Changes to a minibinder against a transposase IS4-like domain-containing protein

The target is a transposase IS4-like domain-containing protein from Actinomycetes.

Target sequence: MLVIADRGFYRFRLWADAAATGADLLFRMSAGPELPVVEPLPDGSYLSFLLDPRVRGRRSNQKHRGSAVLEEPSGPTVRVIEYEVTNRDGSGDLFCLITTILDPTDAAAAELADAYNQRWGATRSRTGLSS

Starting binder: QRPFNYILEARIINDPDDEDGRKYTFYFRPKNGKKPPKEARDFVIKFDGKKYSKKEISEVFLKILRRVQSILRRAQ

All structures and outcomes here are computed predictions, untested by experiment.

The first trial makes G49A and S58D. By the model's reckoning, this variant binds far more strongly than the starting design, and it becomes the parent. In the binder's helix, Ser58 hydrogen-bonds to target Arg11 and touches target Leu14. Asp58 lies against both and forms a salt bridge with the arginine. That charge pairing is the likeliest source of the gain, since loop position 49 makes no lasting contact as glycine or alanine, but neither change is tested alone.

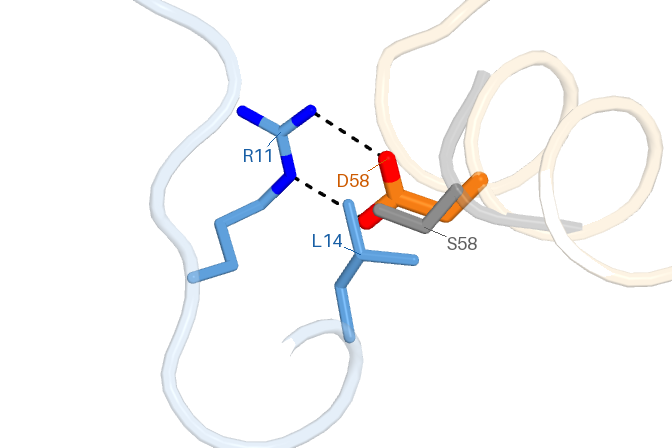
S58D is shown with the old side chain in gray, the new one in orange, and target Arg11 and Leu14 in blue. Dashes in these pictures mark polar contacts in a single prediction; the text follows the consensus of the predictions, so the two can differ.

With E9F and K54R in place, the binder is predicted to fall far below the parent, which is retained. On the binder's first strand, Glu9 only grazes target Ile4 and Gln118, whereas Phe9 packs against target Ile4 and Arg119. Helix residue 54 stays close to target Arg11, positive beside positive, as either lysine or arginine. Binder Arg11 loses its hydrogen bond to the backbone of target Tyr116, but the contacts do not single out a cause.

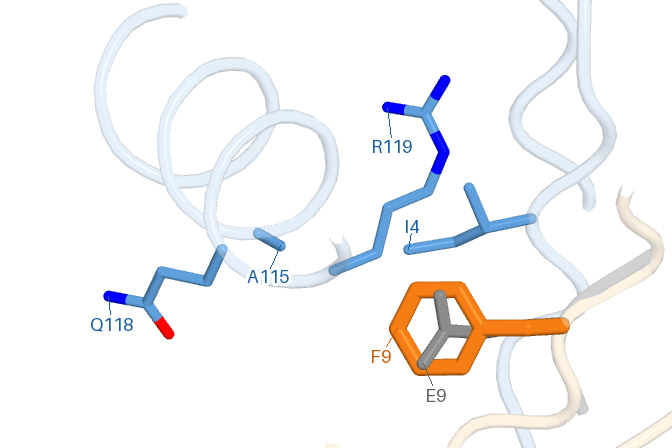
E9F is shown with target Ile4, Ala115, Gln118 and Arg119.

The model suggests that K31R, A40L and V60I leave affinity higher than before, and all three are carried forward. In a binder loop, Arg31 brushes target Glu111 and Ala115, where lysine had no steady contact. Positions 40 and 60 stay off the interface, while binder Gln69 regains a hydrogen bond to target Thr21. These small differences do not clearly explain the gain.

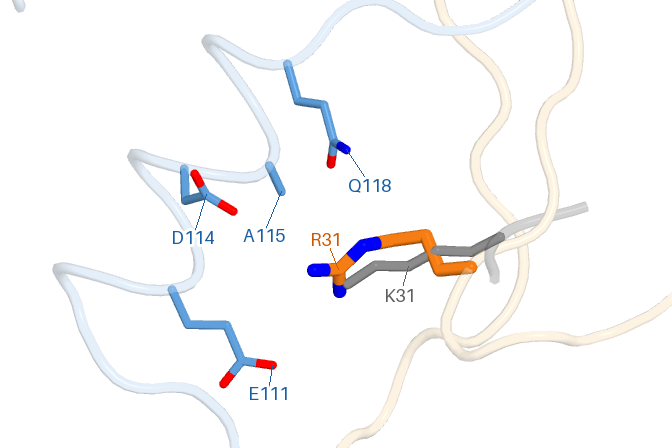
K31R is shown with target Glu111, Asp114, Ala115 and Gln118.

For R11W and L62Y, the predicted outcome is essentially unchanged affinity, and the parent stays. Binder Arg11, on the first strand, forms a salt bridge with target Asp6 and a hydrogen bond to the target's Tyr116 backbone. Trp11 exchanges these for packing against target Asp6 and Arg119. In the helix, Tyr62 keeps the leucine's contact with target Asp17 but trades Leu14 and Ala18 for Thr21.

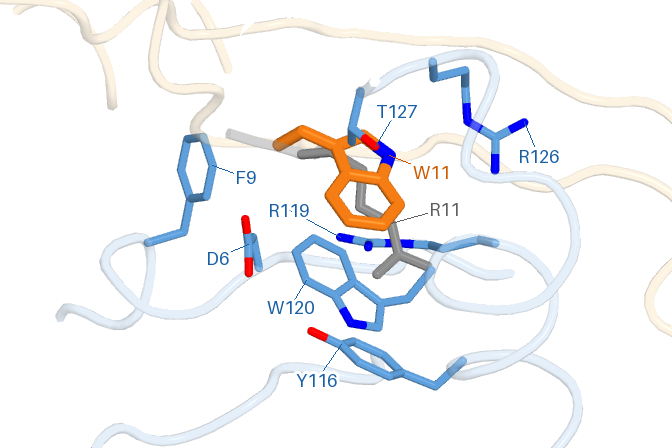
R11W is shown with target Asp6, Tyr116, Arg119 and Trp120.

Assessed with R11W and L62I, the binder is expected to perform like the parent and does not replace it. Binder Trp11 now lies against target Ile4, Asp6, Tyr116 and Arg119, and Ile62 preserves the leucine's contacts. The broad indole ring may make up for the arginine's lost polar bonds.

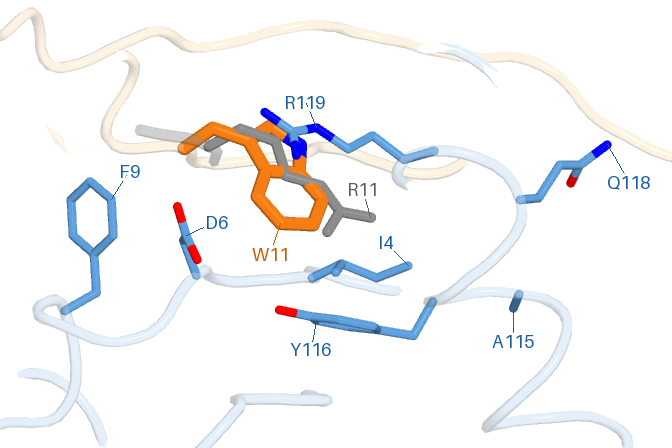
R11W is shown with target Ile4, Asp6, Tyr116 and Arg119.

For the binder carrying P3I and Q69I, modelled association is on par with the parent, so neither change is kept. Near the binder's N-terminus, Ile3 loses the proline's contact with target Ala107. In the helix, Ile69 rests on target Met1 and Thr21 but cannot make the glutamine's hydrogen bonds to Thr21. Those bonds appear dispensable, although added packing by binder Phe4 may compensate.

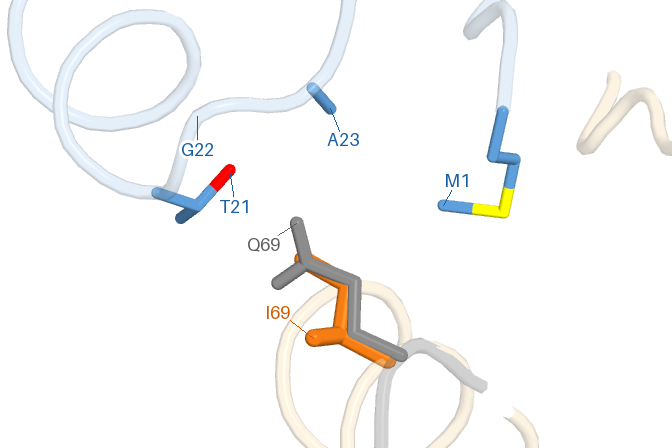
Q69I is shown with target Met1, Thr21, Gly22 and Ala23.

By the model's reckoning, the variant with R2S, E9F and T25V is a stronger binder, and it becomes the parent. Ser2 gives up the binder's salt bridge to target Glu111. Binder Phe9 packs on target Ile4, and Val25, on the second strand, reaches target Trp120, which threonine did not. The added nonpolar contact plausibly outweighs the lost charge pair. E9F has now accompanied both a loss and a gain, which casts suspicion on K54R in the second trial, though the parents differ.

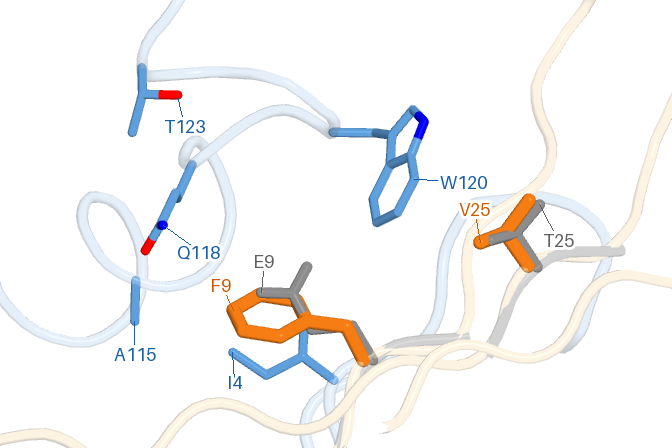
E9F and T25V are shown with target Ile4, Gln118 and Trp120.

With V25Y, F26H and D58E in place, the binder is predicted to underperform the parent by a wide margin, and the changes are dropped. Its pose shifts. On the second strand, Tyr25 loses contact with target Trp120 and His26 with target Phe9. Binder Glu58 still touches target Arg11 and Leu14 but forms no salt bridge. The longer acid may be poorly placed, and histidine may be too polar for the target's phenyl ring.

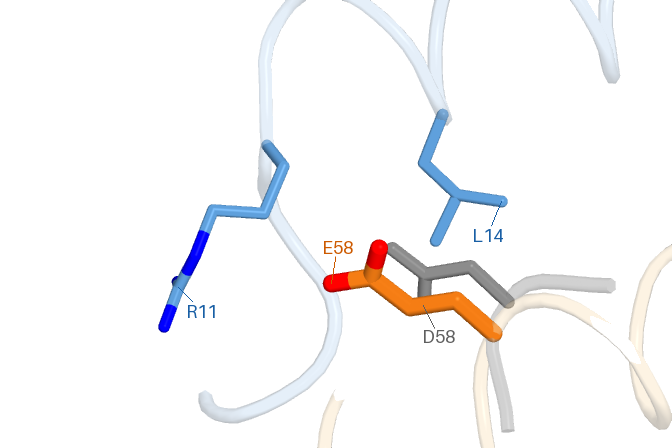
D58E is shown with target Arg11 and Leu14.

The model suggests that A10L and D58N leave affinity lower than before, so the parent stands. Neutral Asn58 keeps target Leu14 but loses the salt bridge to target Arg11. Binder Leu10 retains the alanine's backbone hydrogen bonds to target Ile4 and Asp6 and adds contact with Val3, while binder Phe61 loses target Ala5 and Phe9. Either the missing charge or crowding by the leucine could be responsible.

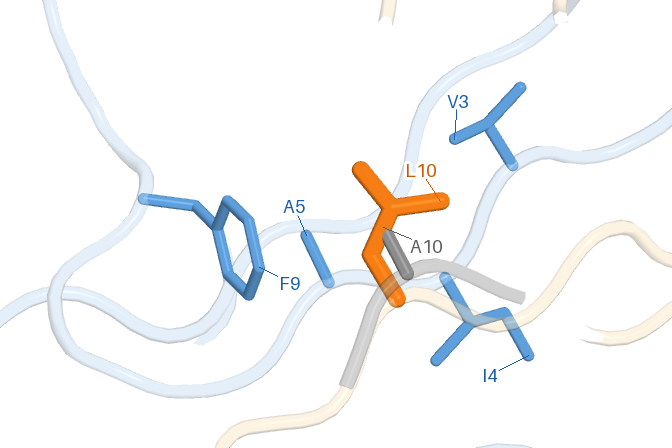
A10L is shown with target Val3, Ile4, Ala5 and Phe9.

For V25R, F61L and R66F, the prediction is little change in affinity, and none is adopted. Binder Phe61 spans a hydrophobic patch of target Val3, Ala5, Phe9, Leu14 and Phe27, of which the smaller Leu61 reaches only Phe9 and Leu14. Further along the helix, Phe66 touches target Thr21 as arginine did. Binder Arg25 loses target Trp120, which binder Arg31 picks up. The contacts do not explain why the reduced packing costs so little.

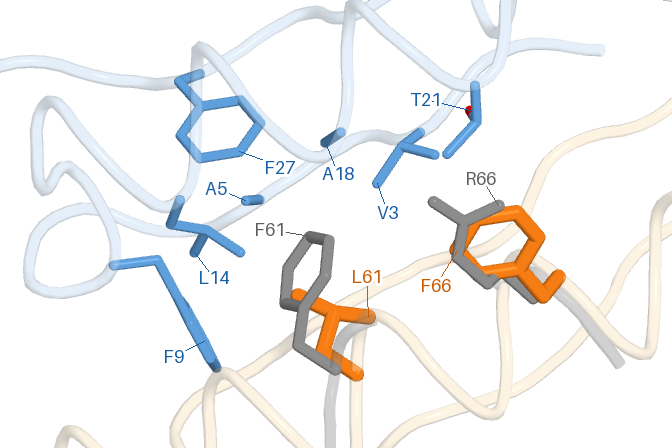
F61L and R66F are shown with target Val3, Ala5, Phe9, Leu14, Thr21 and Phe27.

Assessed with Y6F, A10V and V25T, the binder is predicted to match the parent, which is kept. Binder Phe6 loses the tyrosine's packing on target Met1 but holds its backbone bond to target Leu2. Val10 reproduces the alanine's contacts, so that site appears to accept a modest increase in size. Binder Thr25 loses target Trp120, again suggesting that valine's contact there is not essential.

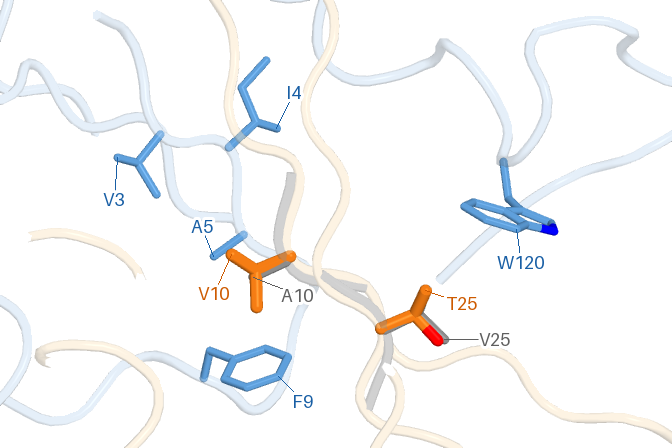
A10V and V25T are shown with target Val3, Ala5, Phe9 and Trp120.

For the binder carrying R41E, F47Y and K54E, computed association is about level with the parent, and the changes are set aside. Binder positions 41 and 47 make no steady target contact before or after. Glu54 replaces a like-charge approach to target Arg11 with a salt bridge. This may add little because binder Asp58 already pairs with that arginine in the parent.

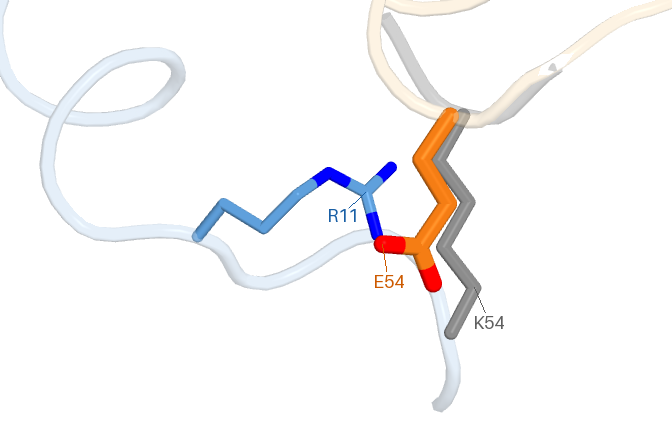
K54E is shown with target Arg11.

By the model's reckoning, the variant with L8S and Y27K binds far more weakly than the parent and is discarded. Binder Leu8 packs on target Met1 and joins the first strand to the target's sheet through backbone hydrogen bonds with Leu2 and Ile4. Ser8 loses these interactions, only skimming Ile4, and the pose moves. Since binder Lys27 still touches target Trp120 as tyrosine did, disrupted strand pairing is the likelier cause.

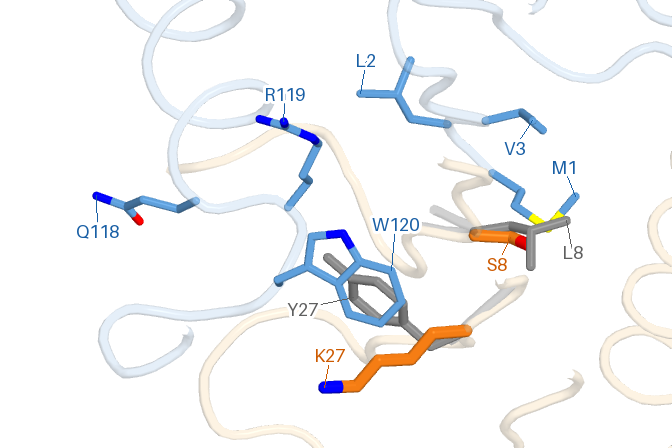
L8S and Y27K are shown with target Met1, Leu2, Val3 and Trp120.

With L8G and R66F in place, the binder is expected to underperform the parent severely, so the parent remains. Binder Gly8 keeps the backbone bonds but has no side chain to meet target Met1, and Phe66 makes no contact with target Thr21. R66F was tolerated in an earlier combination, which points to L8G. Leucine may both supply nonpolar bulk and steady a strand that glycine leaves flexible.

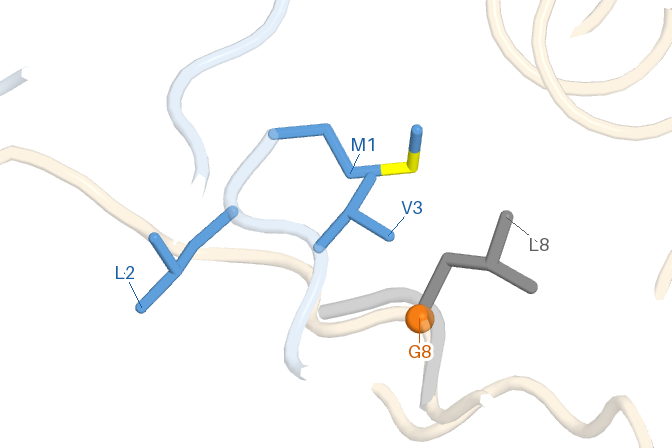
L8G is shown with target Met1, Leu2 and Val3.

The model suggests that F9M, F61Y and L65F leave affinity much lower than before, and they are not kept. Binder Met9 retains target Ile4 and adds Arg119. In the helix, Tyr61 loses target Ala5 and Phe27, while Phe65 keeps Val3 and Ala18 but loses the leucine's contacts with Met1, Thr21 and Ala23. An added hydroxyl and a bulkier neighbor probably fit this nonpolar surface poorly, though their effects cannot be separated.

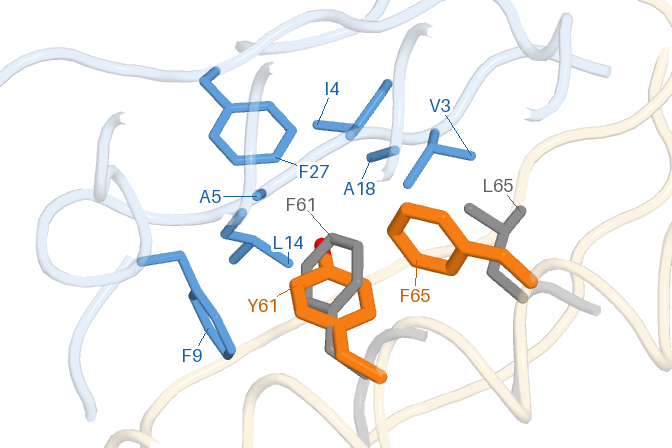
F61Y and L65F are shown with target Val3, Ala5, Phe9, Leu14, Ala18 and Phe27.

For P3E, L8R and F61L, the predicted outcome is a large loss of affinity, and the parent stands. The binder settles into a different pose. Its Arg8 forms a salt bridge with target Asp6 and hydrogen bonds to the Tyr116 and Gln118 backbone, but abandons the strand pairing with target Leu2 and Ile4. Binder Glu3 loses target Ile101, and Leu61 touches only target Phe9. As F61L was tolerated before, losing Leu8 is again the leading suspect.

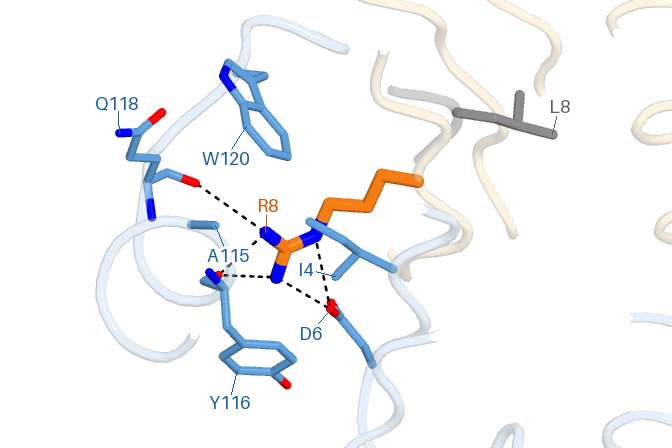
L8R is shown with target Ile4, Asp6, Tyr116, Gln118 and Trp120, the old binder laid onto the new pose.

The best design comes from the seventh trial and carries R2S, E9F, T25V, K31R, A40L, G49A, S58D and V60I. It is predicted to bind far better than the start, with a confidently modelled interface.

Final binder: QSPFNYILFARIINDPDDEDGRKYVFYFRPRNGKKPPKELRDFVIKFDAKKYSKKEIDEIFLKILRRVQSILRRAQ

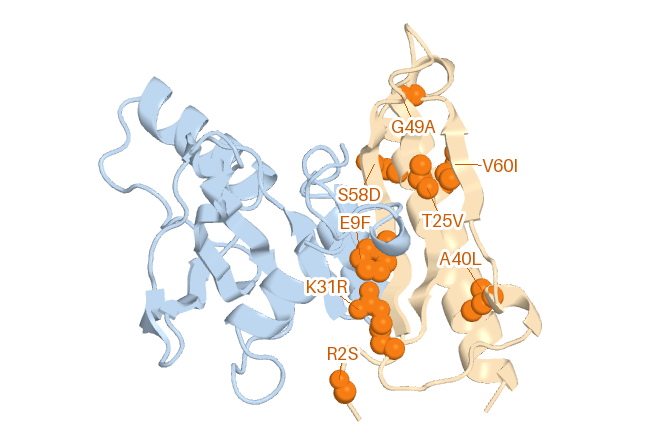
The final complex is shown with the target in pale blue, the binder in pale orange, and side chains that differ from the start as orange spheres.

The predictions favor a binder whose first strand, through residues 6, 8, 10 and 12, pairs with target Leu2, Ile4 and Asp6. They favor leucine at binder position 8, since every variant with serine, glycine or arginine there fares far worse, and a small residue such as alanine or valine at 10. In the helix, they favor Asp58 facing target Arg11, with nonpolar residues at 61, 62 and 65 covering the surface around target Val3, Phe9, Leu14 and Ala18. Binder Phe4 and Phe26 add hydrophobic contact with target Leu112 and Phe9, respectively, while positions 11, 25, 62 and 69 accept some variety. Besides replacing Leu8, the changes to avoid are Glu or Asn at 58, Leu at 10, His at 26, Arg at 54, and Tyr61 with Phe65, although each was tested only alongside other changes.